Client: The target is a nuclease from Alphaproteobacteria, possibly just one domain of it. The site mixes oily methionines and aromatic rings with amides and charges, and covering a polar group costs it its water. How should an antibody Fv handle that mixture?

The target sequence: MIALTLIVCLNAAPANCQSENVAFDGSIMQCAMFGQAAAIQHLQGRPKWHLKRYRCDTRRLTDA

The starting Fv: VH: EVQLQQSGPELVKPGASVKMSCKASGYTFTDYSIHWVKQKPGQGLEWIGYIFPYNDEIKYNEKFKGKATLTSDKSSSTAYMELSSLASEDSAVYYCARLLFGENDHYWGQGTLVTVSA VL: NIMMTQSPSSLAVSAGEKVTMSCKSSQSVFFKFLKLDVLAWYQQKPGQSPKLLIYWASIRESGVPDRFTGSGSGTDFTLTISSVQAEDLAVYYCHQAGNELTFGGGTKLEIK

Computed backbone of the complex, before any changes:
Amino acid sequence: MIALTLIVCLNAAPANCQSENVAFDGSIMQCAMFGQAAAIQHLQGRPKWHLKRYRCDTRRLTDA
Amino acid sequence: EVQLQQSGPELVKPGASVKMSCKASGYTFTDYSIHWVKQKPGQGLEWIGYIFPYNDEIKYNEKFKGKATLTSDKSSSTAYMELSSLASEDSAVYYCARLLFGENDHYWGQGTLVTVSA
Amino acid sequence: NIMMTQSPSSLAVSAGEKVTMSCKSSQSVFFKFLKLDVLAWYQQKPGQSPKLLIYWASIRESGVPDRFTGSGSGTDFTLTISSVQAEDLAVYYCHQAGNELTFGGGTKLEIK
């Protein structure tokens, strides 16, 4: 599992952002390539939020 | 704006090595992998491998193990590929690329031409 | 590793004609975690770097004309150009992204 970290922000208040983690079941390469699609699926049903950026991190999974 | 700027063409002799660069700008270098792709003149695309600059994770296509060495320098946002023991079959254009499956997330460098000539 | 086979290797058509080209993988390219086929199509015009046309088998990249359509699933994929333009002169590559990237051999499209 790869730690996919999403920075998501409110549409109505774009300076209001938070960090959300997704457990990505794939390789680190796939996380880096497919992170936008994973974020879209994670944000389903949350139309007030948008993805600002994402990061794939194996170190956080191993540190946890 | 995301850009991948590659180093200039190389004319080298058989048996030598070359090291080419791929300087990234317009994004956080450590967030995405950099892929390397070979294309011989008039031929198709061949994946060499990737490097993930965040932790320097590297994977090679088995065909290129021992031929290519991938490194990165986080402080200059630059990925490098070194090709060793050059032979005529190594004459090609070499691309670096950020290959993402997403809208406006796909970028290729302009390519580095390597010519191996006796 | 997954092999990608493209056909035909080349073709020549007149402007305005419909073109269909095939990409077949040796194994399914379905990525279970996202429930999507990890298949992309690239266009490479003479003297240029490759350009993404289609990702997830059927999603057009921004700025790609509607005449380009990707279809298929699993192991069998098709790129269709509904009315070929002179500017579509290129080699078209498919690729998959599993543990490694694998490209097809390409289909060269020429305009008569």

Consultant: We can compare each candidate with the incumbent, the best design so far. Every structure and effect on binding here comes from computation, not experiment. Numbering is sequential along each chain and follows no antibody scheme.

Client: Assume heavy-chain D105→R is introduced. Is binding predicted to drop?

Consultant: No, it's predicted to stay level. The CDR-H3 aspartate only grazes target Q36, whereas the longer arginine lies against it and forms a hydrogen bond. However, the backbone hydrogen bond between heavy-chain E103 and that glutamine disappears, so gain and loss may cancel. The aspartate stays.

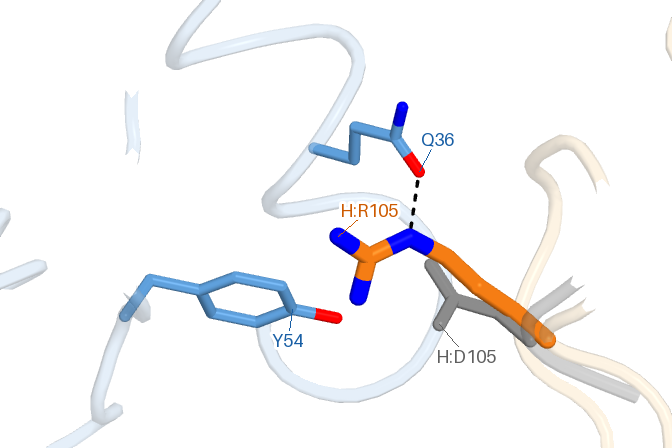
Heavy-chain D105→R beside target Q36 and Y54, with the old side chain gray, the new one orange and target residues blue. These views use one predicted model apiece and draw its polar contacts as dashes; a bond that most other predictions lack is treated as absent in the text.

Client: Is binding enhanced by heavy-chain F52→L with light-chain L36→N?

Consultant: No, predicted binding is essentially unaltered. In CDR-H2, phenylalanine rests on target I28 and C56, while leucine merely brushes the cysteine. In CDR-L1, asparagine gives up faint contacts with target A37 and Q41. A backbone hydrogen bond to Q41 shifts from light-chain L34 to F33, and heavy-chain E103 loses its bond to target Q36. The contacts don't explain why these losses are tolerated. Neither mutation is kept.

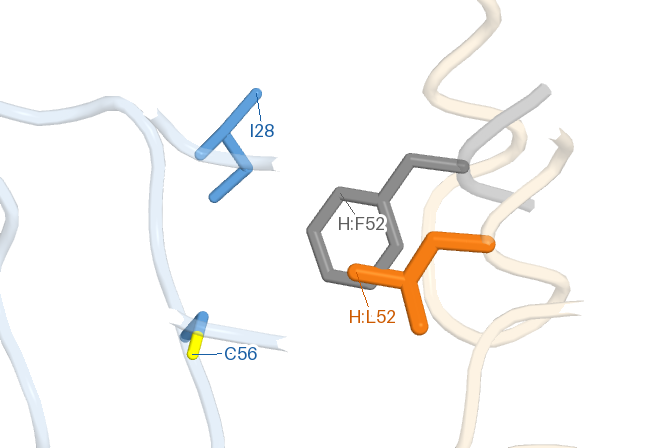
Heavy-chain F52→L with target I28 and C56.

Client: Say what heavy-chain F101→W does to the interaction.

Consultant: It tightens the modelled interaction, and this candidate becomes the incumbent. Both CDR-H3 rings sit against target M33 and F34, with the same backbone-to-backbone hydrogen bond to M33. Since the partners are unchanged, my inference is that the broader indole covers this hydrophobic stretch of helix more fully.

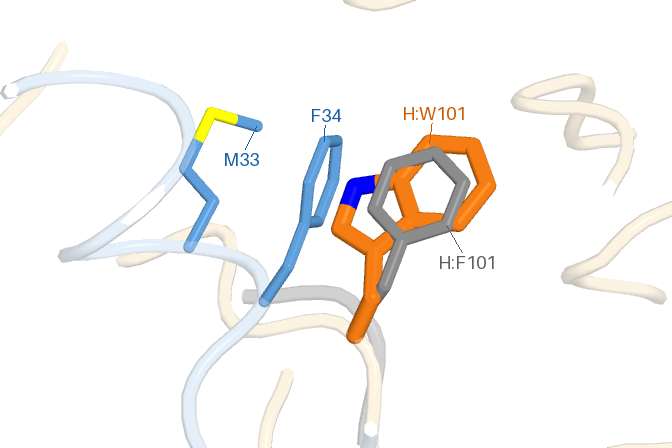
Heavy-chain F101→W with target M33 and F34.

Client: What happens if we go with heavy-chain Y50→M and E57→F?

Consultant: Predicted binding is roughly unchanged. Within CDR-H2, methionine takes over tyrosine's contact with target M29, and phenylalanine takes over glutamate's with target I28. The pair is greasier but reaches nothing new, and the incumbent stands.

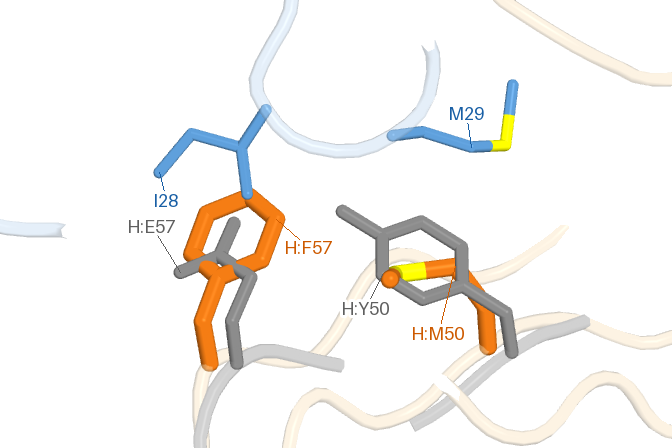
Heavy-chain Y50→M and E57→F with target I28 and M29.

Client: Is heavy-chain W101→N with light-chain F33→K an improvement or a regression?

Consultant: A large predicted regression. In the incumbent, the tryptophan covers target M33 and F34, and the CDR-L1 phenylalanine meets target F24 and D25. The candidate can't be placed reliably on the target, so its contacts are unknown. Swapping both rings for polar groups probably removes important hydrophobic burial, but this pairing can't apportion the blame.

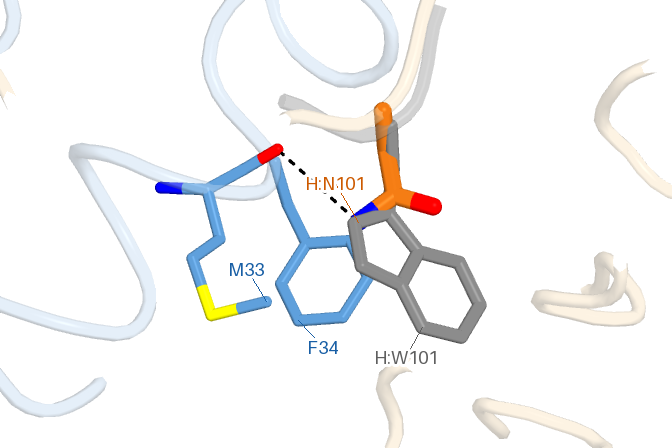
Heavy-chain W101→N with target M33 and F34.

Client: If you tried heavy-chain D31→Q, what would you anticipate?

Consultant: Essentially no change in computed binding. The CDR-H1 aspartate forms a salt bridge with target R55, while neutral glutamine loses it and only skims target Y54. The bridge may be worth little, as often happens when water competes for both charges. We keep the aspartate.

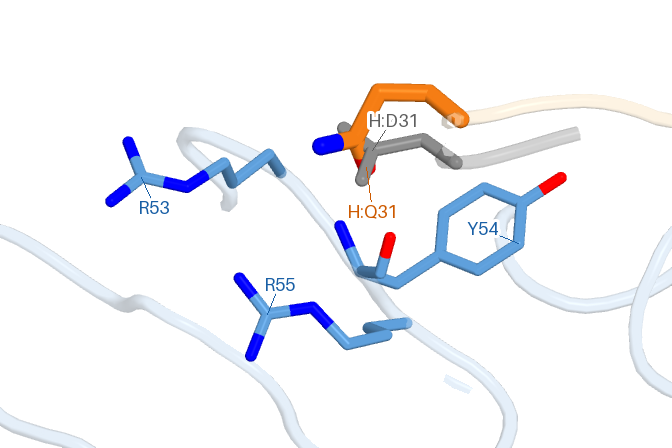
Heavy-chain D31→Q with target R53, Y54 and R55.

Client: Assume light-chain F33→L is introduced. Is binding predicted to drop?

Consultant: Yes, it's predicted to drop. Phenylalanine spans target F24 and D25, but leucine reaches only F24. Hydrophobicity alone seems insufficient here, and the reach of a flat ring probably matters. The phenylalanine remains.

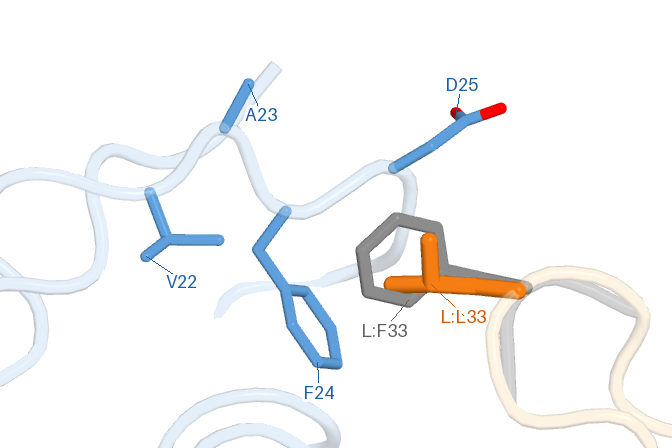
Light-chain F33→L with target V22, A23, F24 and D25.

Client: Is binding enhanced by light-chain F31→L?

Consultant: No, it's predicted to be greatly diminished. This CDR-L1 ring nestles among target F24, G26, Q30 and F34, bridging strand, loop and helix. Leucine retains only F34, which likely leaves that junction poorly filled, so it is rejected.

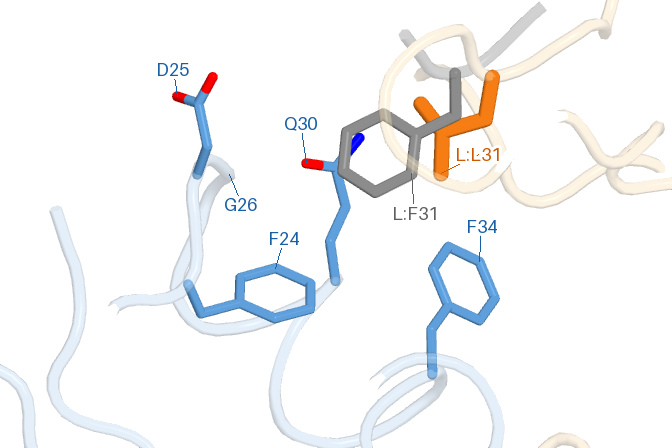
Light-chain F31→L with target F24, D25, G26, Q30 and F34.

Client: Say what light-chain L34→V does to the interaction.

Consultant: It loosens the predicted interaction. The CDR-L1 leucine lies along target F34, A37 and A38, with a backbone hydrogen bond to target Q41. Valine keeps the alanines but misses F34, and the bond to Q41 passes to light-chain F33. The shorter side chain apparently can't reach the target's ring, and leucine stays.

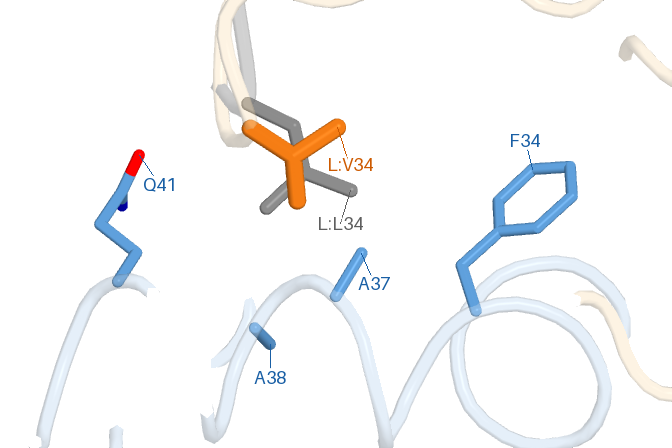
Light-chain L34→V with target F34, A37, A38 and Q41.

Client: What happens to binding with heavy-chain N55→I?

Consultant: It's predicted to improve. The CDR-H2 asparagine has only a glancing contact with target T58 in the incumbent, whereas isoleucine settles against target I28. Trading an underused amide for contact between hydrocarbons plausibly explains the gain. This mutation is carried forward.

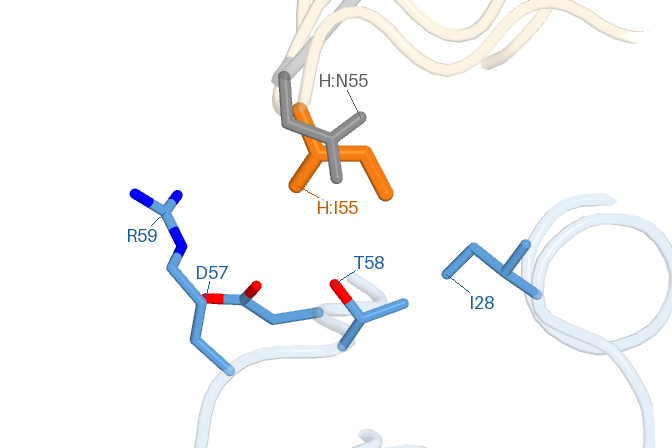
Heavy-chain N55→I with target I28, D57, T58 and R59.

Client: Is heavy-chain F52→Y with light-chain G98→L an improvement or a regression?

Consultant: A predicted improvement, and both join the incumbent. Tyrosine preserves the ring's contacts with target I28 and C56, adds target A32, and hydrogen-bonds to the backbone of C56. In CDR-L3, glycine hardly meets target M29 and Q30, while leucine makes a backbone hydrogen bond to Q30, perhaps by steadying the loop.

The neighbors adjust too. Heavy-chain Y54 moves from target D57 to C56, and heavy-chain I55 picks up target D57. Heavy-chain H35 leaves target M29, and heavy-chain E103 loses its bond to target Q36. With both mutations arriving together, neither can take sole credit.

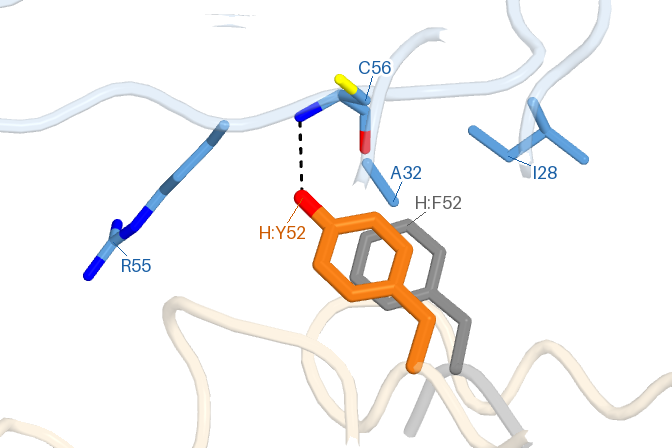
Heavy-chain F52→Y with target I28, A32, R55 and C56.

Client: What would you anticipate from heavy-chain Y32→Q?

Consultant: Essentially no change in predicted binding. The CDR-H1 tyrosine leans on target Y54, and glutamine scarcely reaches it. That aromatic contact appears to contribute little, though the incumbent keeps it.

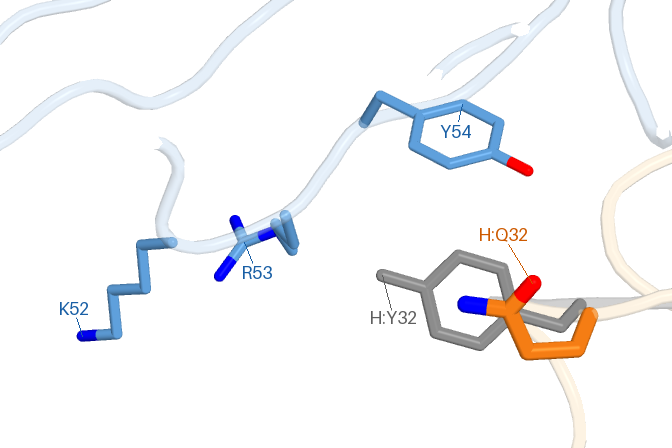
Heavy-chain Y32→Q with target K52, R53 and Y54.

Client: Assume heavy-chain D31→E is introduced. Is binding predicted to drop?

Consultant: No, it's predicted to stay level. The longer acid forms its salt bridge with target R53 instead of R55. Exchanging one arginine for another on the same strand seems an even trade, so the incumbent holds.

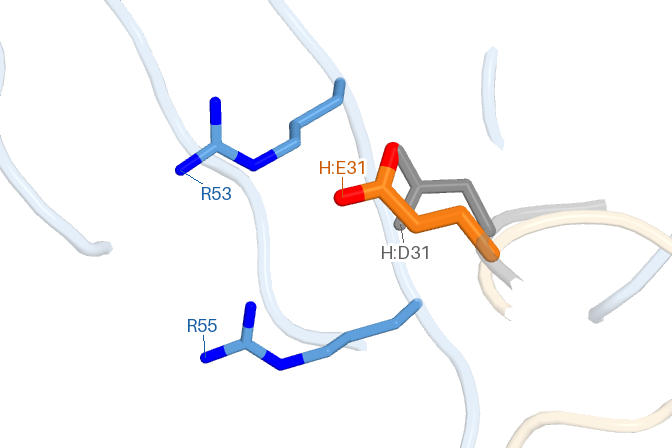
Heavy-chain D31→E with target R53 and R55.

Client: Is binding enhanced by light-chain L98→H?

Consultant: No, modelled binding is essentially unaltered. Histidine keeps the hydrogen bond to target Q30, as suits a bond made through the backbone. Heavy-chain H35 and light-chain E100 and L101 gain contact with target M29, without evident benefit. Leucine is retained.

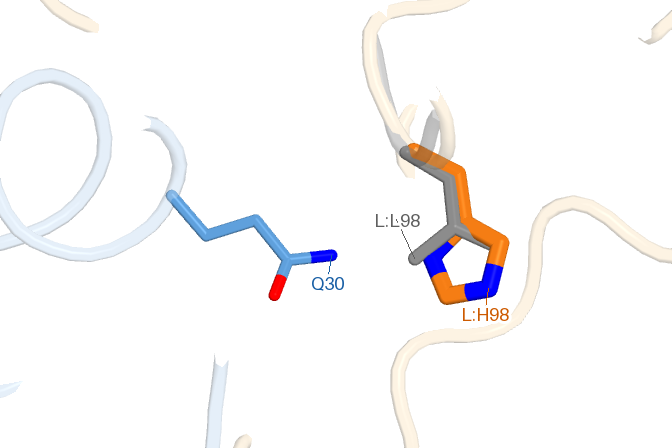
Light-chain L98→H with target Q30.

Client: Say what heavy-chain D31→G does to the interaction.

Consultant: Nothing notable; the interaction is expected to hold. Glycine gives up the salt bridge and is left just brushing target Y54 and R55. Together with glutamine and glutamate, it suggests that neither charge nor side-chain length matters much here. The incumbent is unchanged.

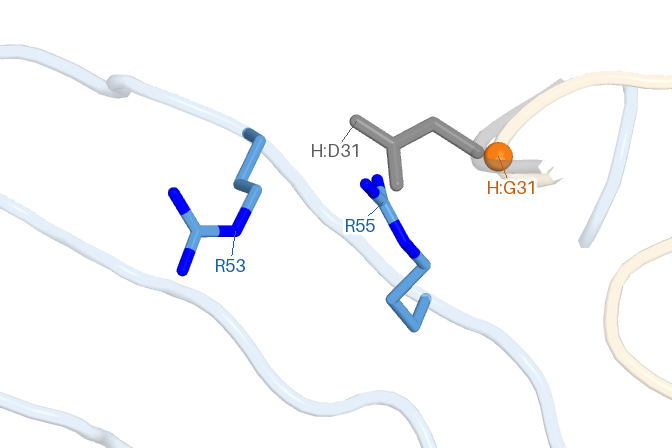
Heavy-chain D31→G with target R53 and R55.

Client: What happens if we go with light-chain L98→F?

Consultant: Very little; computed binding is about the same. The backbone hydrogen bond to target Q30 persists, and the ring finds no new partner. Leucine, histidine and phenylalanine probably perform alike because the contact belongs to the main chain. Leucine stays.

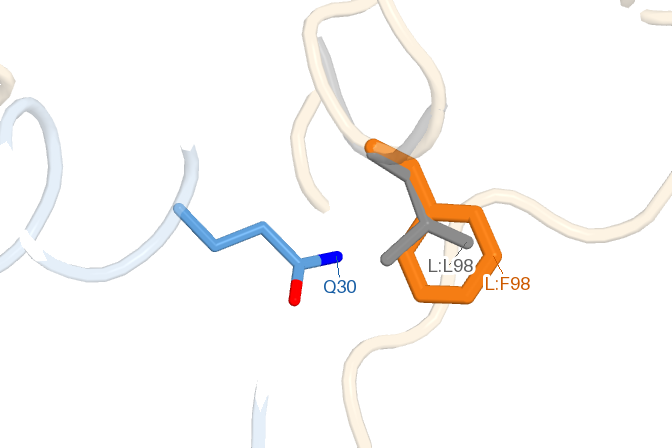
Light-chain L98→F with target Q30.

Client: Is light-chain L34→Y an improvement or a regression?

Consultant: A predicted regression, so it isn't adopted. Tyrosine keeps target F34, A37 and A38, adds F24, and hydrogen-bonds to the backbones of F34 and A38. Elsewhere, heavy-chain D31 gains a salt bridge with target R53, and light-chain F33 reaches target A23. Against that, leucine's packing and backbone bond with target Q41 vanish, and light-chain F31 loses target G26. The bulky ring may disturb the loop's fit, though the contacts alone don't settle it.

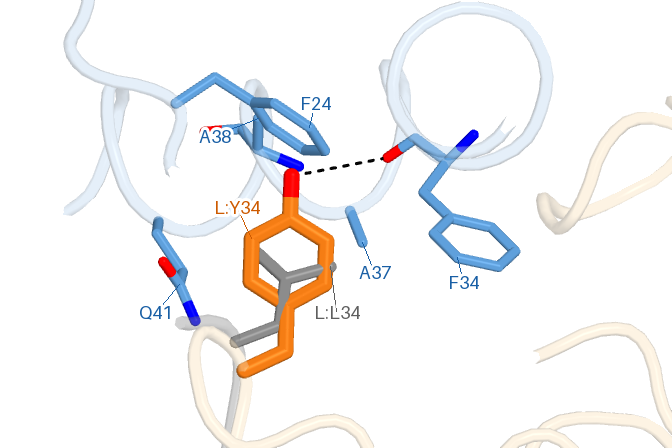
Light-chain L34→Y with target F24, F34, A37, A38 and Q41.

Client: Which design comes out best overall?

Consultant: The one carrying heavy-chain F52→Y, N55→I and F101→W with light-chain G98→L. It is predicted to bind far better than the start, and its interface is modelled with confidence.

Its sequence: VH: EVQLQQSGPELVKPGASVKMSCKASGYTFTDYSIHWVKQKPGQGLEWIGYIYPYIDEIKYNEKFKGKATLTSDKSSSTAYMELSSLASEDSAVYYCARLLWGENDHYWGQGTLVTVSA VL: NIMMTQSPSSLAVSAGEKVTMSCKSSQSVFFKFLKLDVLAWYQQKPGQSPKLLIYWASIRESGVPDRFTGSGSGTDFTLTISSVQAEDLAVYYCHQALNELTFGGGTKLEIK

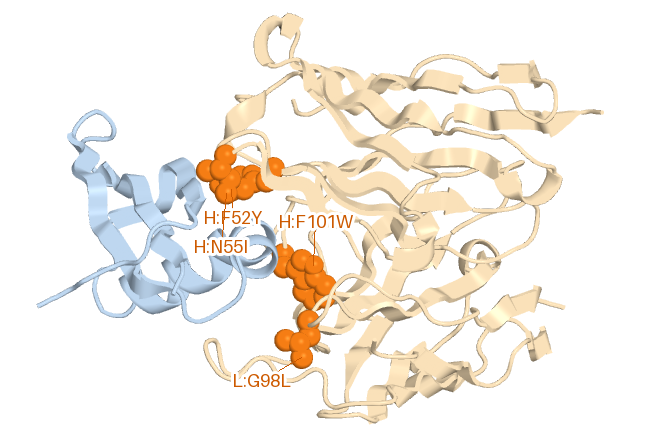
The whole final complex, with the target pale blue, the binder pale orange and side chains that differ from the start as orange spheres.

Client: So what does this target want from a binder?

Consultant: The predictions favor closely fitted hydrophobic cover over target F24, M33 and F34. That means tryptophan at heavy-chain 101, phenylalanine at light-chain 31 and 33, and leucine at light-chain 34, where both a smaller and a larger replacement fare worse. Near target I28, they favor isoleucine at heavy-chain 55. They also favor, as a pair, tyrosine at heavy-chain 52, bonding to the target's backbone, and leucine at light-chain 98, where histidine or phenylalanine serves about as well.

They argue against shrinking either light-chain phenylalanine to leucine, especially at 31, and against making heavy-chain 101 and light-chain 33 polar together. The mutations at heavy-chain 31, 32 and 105, and at 50 and 57 jointly, make little predicted difference. On this site, the shape of the nonpolar side chains appears to matter more than a salt bridge or the sheer number of contacts.